A leucine on one of the target's helices lies in the middle of this site, within reach of all three CDR loops of the nanobody. Around it are a serine, several acidic side chains and a small nonpolar patch. The target is a DRTGG domain-containing protein from Clostridia, possibly just one domain of it.

Target sequence: MTVQTLIDSGLFKVQVPGGTSREISKVFCCDLLSIAMSKAPENGAWVTVMGNKNTLAVASLADISCIILAEGIQFQEEELACARSEQIAVFTTELSIFDAGLKIQELLS

Starting nanobody (VHH): QLQLVESGGGLVQAGGSMRLSCAASRNNGILSMGWHRQAPGKQRELVAKIRLDITTYHDSVKGRFTISRDNTKNTVYLQMNSLKVEDTAVYYCAAQLPGELRYYWGQGTQVTVSS

The two are predicted to dock like this:
């Protein structure tokens, strides 16, 4: 599926649409930056509560297509500008990481 | 230290084509190469990137621009077709190394699309 597919699903609020034609092939749930740096999958949807600029830097390095901020976490303008520049979509949700990850996995199935 | 040298910019009419190239100063340890652009008064934005055979394009250039890599010359190319006035910008070659959270940048090359 694509980032556009996830936008169209209405599952999450869109903070930044990013590169809407980018592929999503896997969901990745992680709140440790060091683990994400080594294990985040290319074309991944990354579900996390880490709402800081290093999340975007790791996502760029790993070719993450989109970030889903769980538990009501939101990026501020500094992070949103980075996401736009990198063509990385940003979604927000009140759901837990697991519940958000499950919704994405069901959509990929 | 990694150095990136762009070439191929200039003036072109709308609807025309242009090819940019970027050569890296070393052959190993480069994870991704690509292009960003910055128009006057706008934020620098990703245009195209190639990493591990995965290509990423800005939505506004997909279908018109093609990124490719020549591993024998450690060079990346951007073929730009059906150029529009809004493609006018300074185009910067960019590279990422494994385990580093920063970009390495070229000096930039001006692309001007006239109507």

Every structure and binding outcome described here comes from a structure prediction model, and none is measured. Residues are numbered sequentially along each chain, without an antibody numbering scheme, which makes that central target leucine L61. Each round makes one replacement in the best design so far, called the reference.

Round 1 makes the replacement Y103W in the binder's CDR3. The tyrosine hydrogen-bonds to the target's S60 and E86 and also rests against E86. Relative to the reference, Y103W is predicted to weaken the association with the target. The model cannot place the variant confidently, so there are no new contacts to read. Tryptophan is bulkier and has no hydroxyl, and it probably cannot serve both polar partners. Y103 stays.

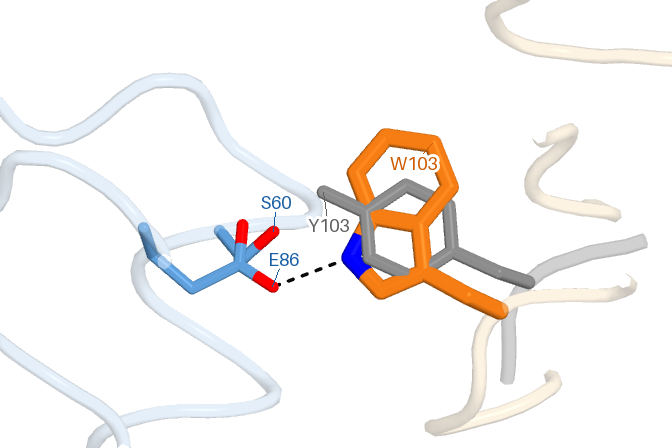
Close-up of Y103W, with the old side chain in gray, the new one in orange and the target's S60 and E86 in blue. The close-ups each come from a single predicted structure, whose polar contacts are dashed; the text counts only contacts that most of the models share.

Round 2 tries T56L in CDR2, where the threonine lies against R22 in a target loop. Owing to T56L, the modelled complex strengthens greatly, and this design becomes the reference. The leucine touches the same arginine. Below its charged tip, arginine has a stretch of hydrocarbon, and a larger nonpolar neighbor may cover that stretch better than threonine does.

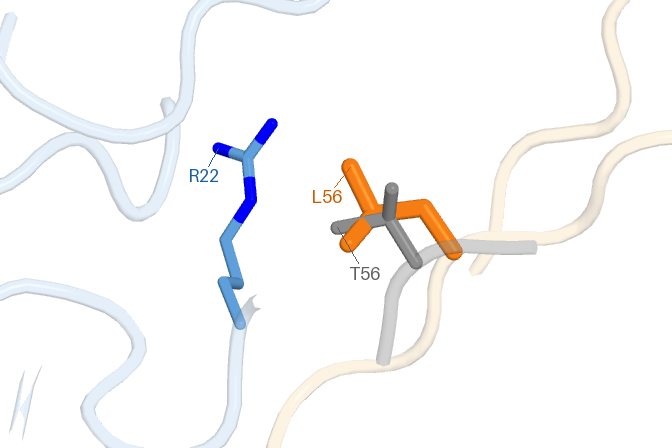
The T56L replacement beside the target's R22.

Round 3 tests Q96K in CDR3. The glutamine hydrogen-bonds to the target's S60 and leans on L61. From what the model says, Q96K likely diminishes binding by a wide margin, and it is dropped. No reliable arrangement of the two chains emerges. Lysine swaps a flat amide for a compact charged tip, which may have the wrong geometry for the hydrogen bond to S60.

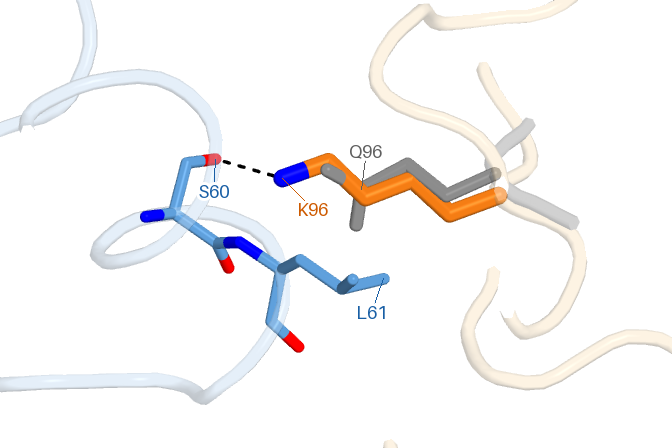
Q96K shown with target residues S60 and L61.

Round 4 makes R51G in CDR2. In the current reference, this arginine forms a salt bridge with the target's E42 and touches A62. The R51G replacement severely compromises predicted affinity for the target, so the arginine stays. The variant's position on the target is uncertain. Glycine has no side chain to pair with E42, and it may also loosen the loop.

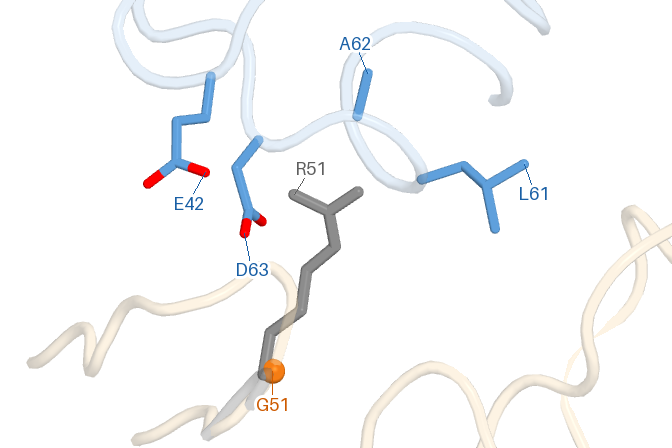
R51G laid onto the earlier design's pose, with the target's E42, L61, A62 and D63.

Round 5 tries Y103F, removing only the hydroxyl from the binder tyrosine that hydrogen-bonds to the target's S60 and E86. Compared with the reference, Y103F greatly weakens the computed association and is set aside. The ring still lies against E86, but both of its hydrogen bonds are gone, and a new one from the binder's H36 to E86 does not make up the loss. This suggests that the hydroxyl supplies much of the tyrosine's value.

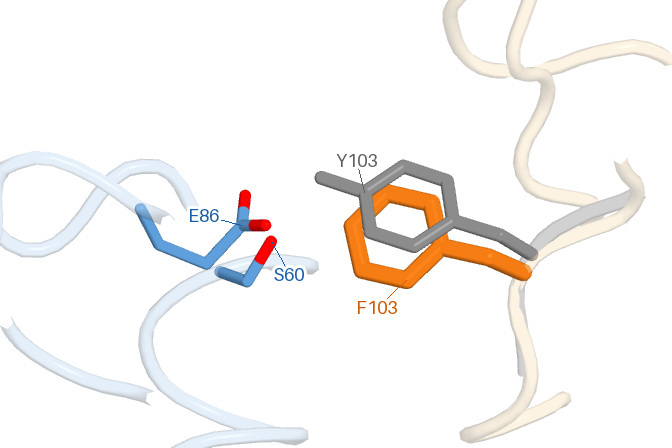
Y103F next to S60 and E86 of the target.

Round 6 brings K49R to CDR2. The lysine hydrogen-bonds to the backbone of the target's S60 and forms a salt bridge with D63. With K49R, the complex is expected to weaken, so the lysine is retained. Arginine keeps both contacts and adds a salt bridge to the target's E86, but it also comes close to the positively charged R22. Meanwhile the binder's R51 trades its bridge with E42 for a hydrogen bond to the backbone of A62. The repulsion and rearrangement plausibly outweigh the extra bridge.

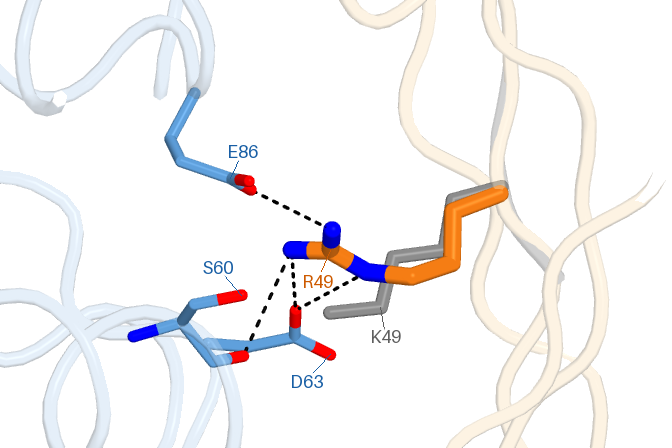
K49R among the target's S60, D63 and E86.

Round 7 tests Y103L, putting an aliphatic side chain where the binder's tyrosine bonds to the target's S60 and E86. According to the model, Y103L likely diminishes binding sharply, and the reference stands. Leucine makes neither hydrogen bond and only grazes E86. Elsewhere, the binder's H36 and Q43 gain hydrogen bonds to the target's E86 and R84 respectively, while R51 loses touch with A62. A purely nonpolar side chain seems poorly matched to this polar spot.

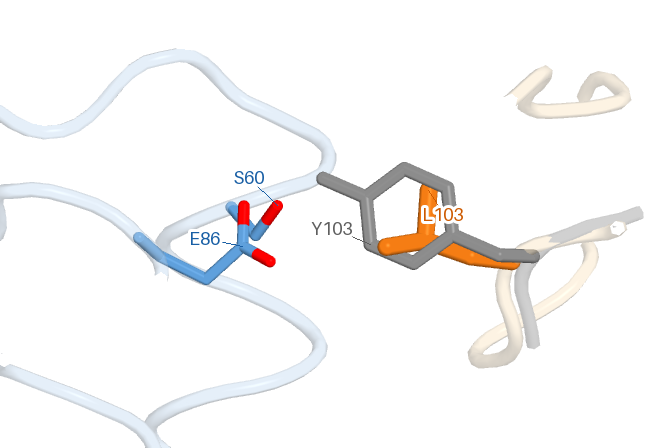
A view of Y103L with the target's S60 and E86.

Round 8 moves to CDR1 with L31H. The binder's leucine sits against the target's L61. The L31H replacement boosts predicted affinity, and it joins T56L in the reference. Histidine keeps the packing and adds a hydrogen bond to the backbone of L61, although the binder's R51 no longer touches A62. The new bond is the likely source of the gain, since even a nonpolar target residue offers polar backbone atoms to a suitably placed partner.

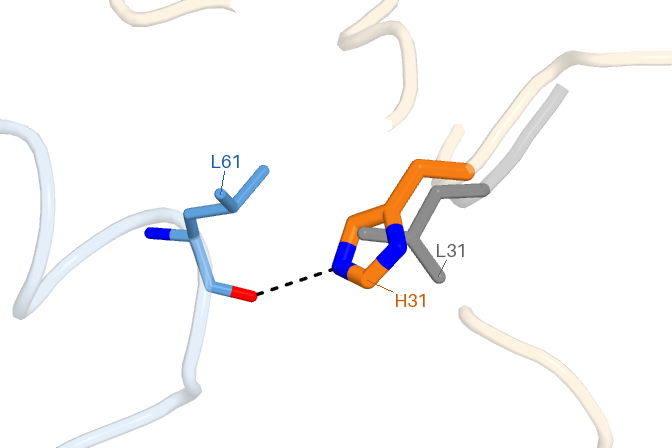
L31H alongside the target's L61.

Round 9 makes I54S in CDR2, where the isoleucine rests against the target's E42. Relative to the reference, I54S strengthens the modelled association, and it is carried forward with L31H and T56L. The serine hydrogen-bonds to E42. A carboxylate gains little from a hydrocarbon neighbor, so a small hydroxyl donor probably suits it better.

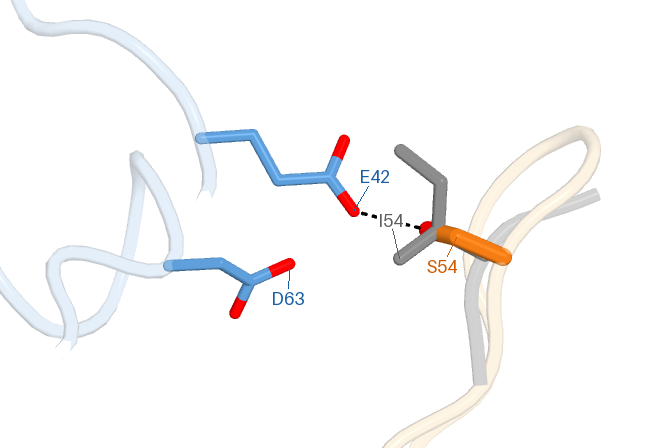
I54S with the target's E42 and D63.

Round 10 tries Q96L, at the binder glutamine that hydrogen-bonds to the target's S60 and contacts L61. Owing to Q96L, the predicted complex weakens greatly, and the glutamine stays. Leucine preserves the contact with L61 but cannot bond to S60. The binder's H36 gains a hydrogen bond to E86, and its R51 exchanges the E42 salt bridge for a bond to the A62 backbone. Packing alone appears insufficient here, though the shift at R51 may share the blame.

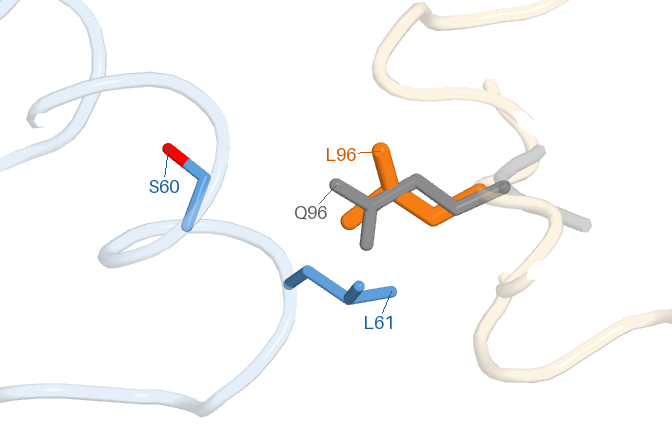
Q96L near S60 and L61 of the target.

Round 11 tests R51F. In the present reference, the binder's arginine forms salt bridges with both E42 and D63 of the target. By the model's account, R51F likely diminishes binding a great deal, and it is not kept. The prediction settles on no trustworthy placement. Phenylalanine supplies bulk without charge, which presumably leaves the two carboxylates without their shared partner.

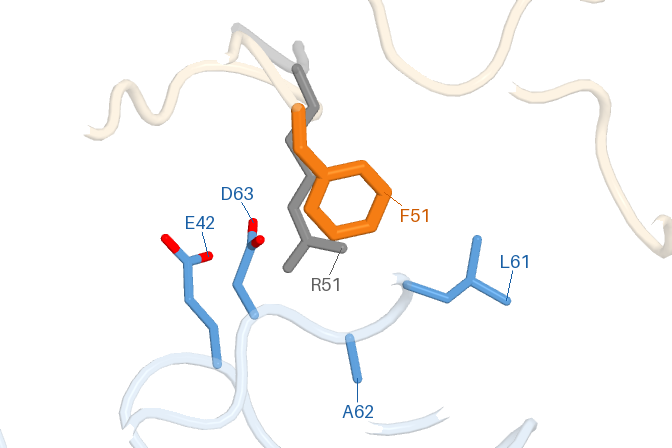
R51F superimposed on the earlier design's pose, with target residues E42, L61, A62 and D63.

Round 12 makes H58A in CDR2, where the histidine lies against the target's Q87. The H58A replacement leaves predicted affinity about the same, so the reference keeps its histidine. Alanine still touches Q87, and the binder's L46 now does too. The binder's R51 and D59 add hydrogen bonds to the target's A62 backbone and T20 respectively, while Q43 loses its packing against A81. Either the ring contributes little or these adjustments offset its loss.

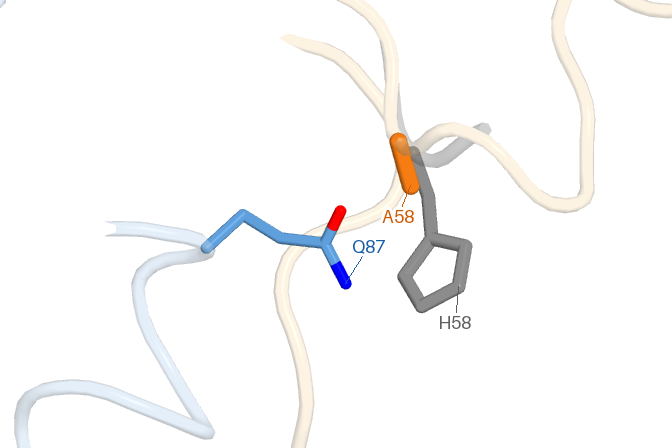
H58A beside the target's Q87.

Round 13 tries R51K, at the binder arginine that pairs with the target's E42 and D63. Against the reference, R51K does not appreciably alter the computed association, and the arginine remains. Lysine makes both salt bridges, and the binder's D59 gains a hydrogen bond to the backbone of the target's S21. What this position needs seems to be a positive charge on a long, flexible arm, which either residue provides.

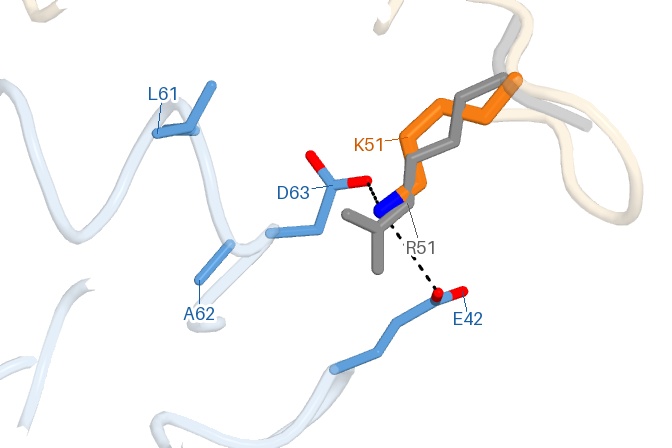
R51K with the target's E42, L61, A62 and D63.

Round 14 tests Q96R, replacing the binder glutamine that bonds to the target's S60 and rests on L61. With Q96R, the modelled complex holds together about as before, and the reference is unchanged. Arginine hydrogen-bonds to S60 and lies against both S60 and L61, while the binder's R51 adds a bond to the A62 backbone. Positive charge alone is therefore unlikely to explain the result with lysine. Arginine and glutamine both end in flat groups that donate hydrogen bonds, and that may be the feature that counts.

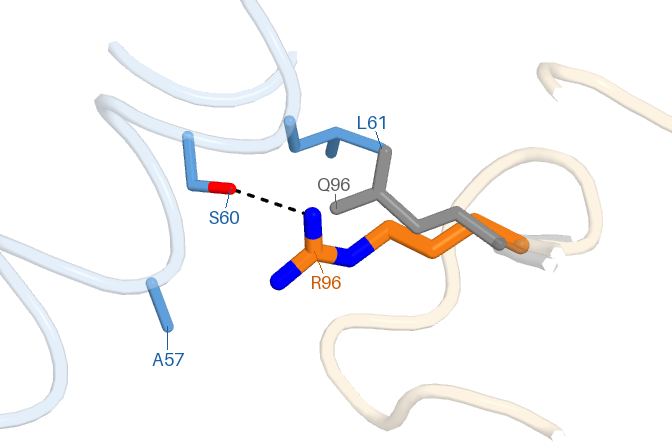
Q96R shown with A57, S60 and L61 of the target.

Round 15 makes K49L, at the binder lysine that reaches the target's S60 backbone and D63. The K49L replacement is predicted to compromise affinity severely and is discarded. The model gives no dependable structure for the complex. Leucine can form neither the hydrogen bond nor the salt bridge, and losing both is the probable cause.

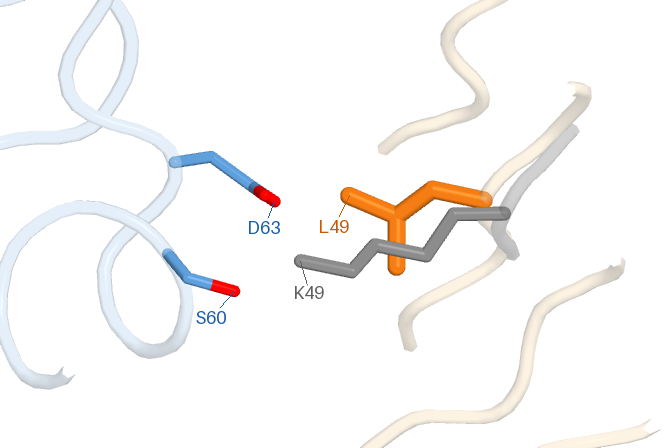
K49L overlaid on the earlier design's pose, with the target's S60 and D63.

Round 16 tries R51V, putting a short, branched side chain where the binder's arginine bridges the target's E42 and D63. Relative to the reference, R51V greatly weakens the predicted association, so the arginine stays. This variant cannot be positioned with confidence either. Valine, glycine and phenylalanine differ widely in shape, so their common lack of positive charge is the simplest explanation.

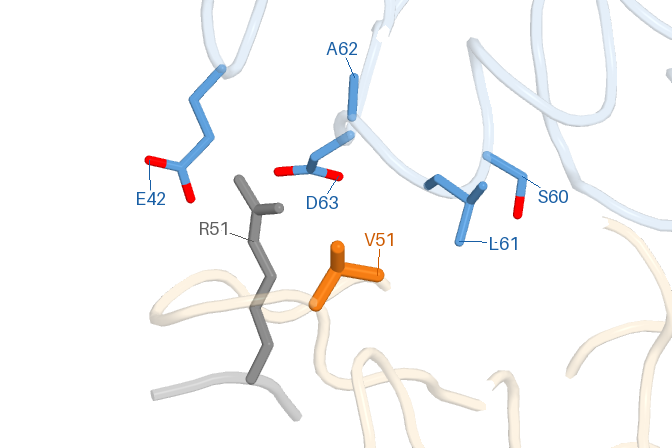
R51V amid the target's E42, S60, L61, A62 and D63.

The best design overall carries L31H, I54S and T56L. It is predicted to bind far better than the starting nanobody, and its interface is modelled with confidence.

Final sequence: QLQLVESGGGLVQAGGSMRLSCAASRNNGIHSMGWHRQAPGKQRELVAKIRLDSTLYHDSVKGRFTISRDNTKNTVYLQMNSLKVEDTAVYYCAAQLPGELRYYWGQGTQVTVSS

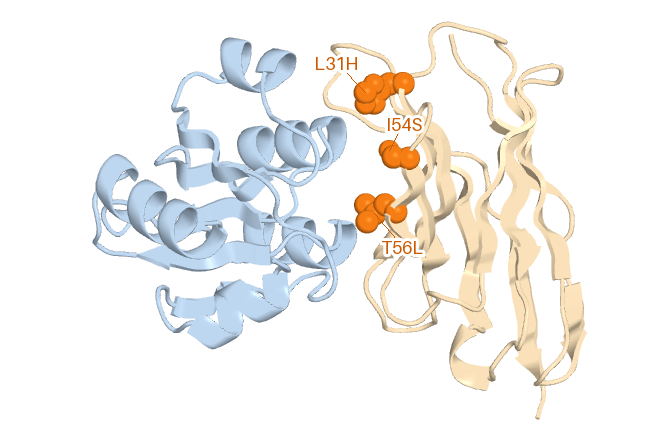
The whole final complex, with the target in pale blue, the binder in pale orange and the side chains that differ from the start as orange spheres.

The predictions favor a binder that satisfies the polar groups around the target's L61. Three binder positions converge on the target's S60: lysine at 49, which also pairs with D63; glutamine or arginine at 96; and tyrosine at 103, whose hydroxyl also reaches E86. Binder position 51 needs arginine or lysine to bridge E42 and D63. Around this core, the model prefers histidine at 31 for the backbone of L61, serine at 54 for E42, and leucine at 56 against R22, while position 58 tolerates alanine.

The binder's L101 covers the target's M37, N54, A57 and V58. In the framework, Q43, R44 and L46 lie along the helix carrying A81 and S85, and D59 bonds to T20 and S21. No round varies these binder residues, so their importance is untested. The predictions argue against uncharged residues at 51, arginine or leucine at 49, lysine or leucine at 96, and giving up the tyrosine hydroxyl at 103, even for another aromatic ring.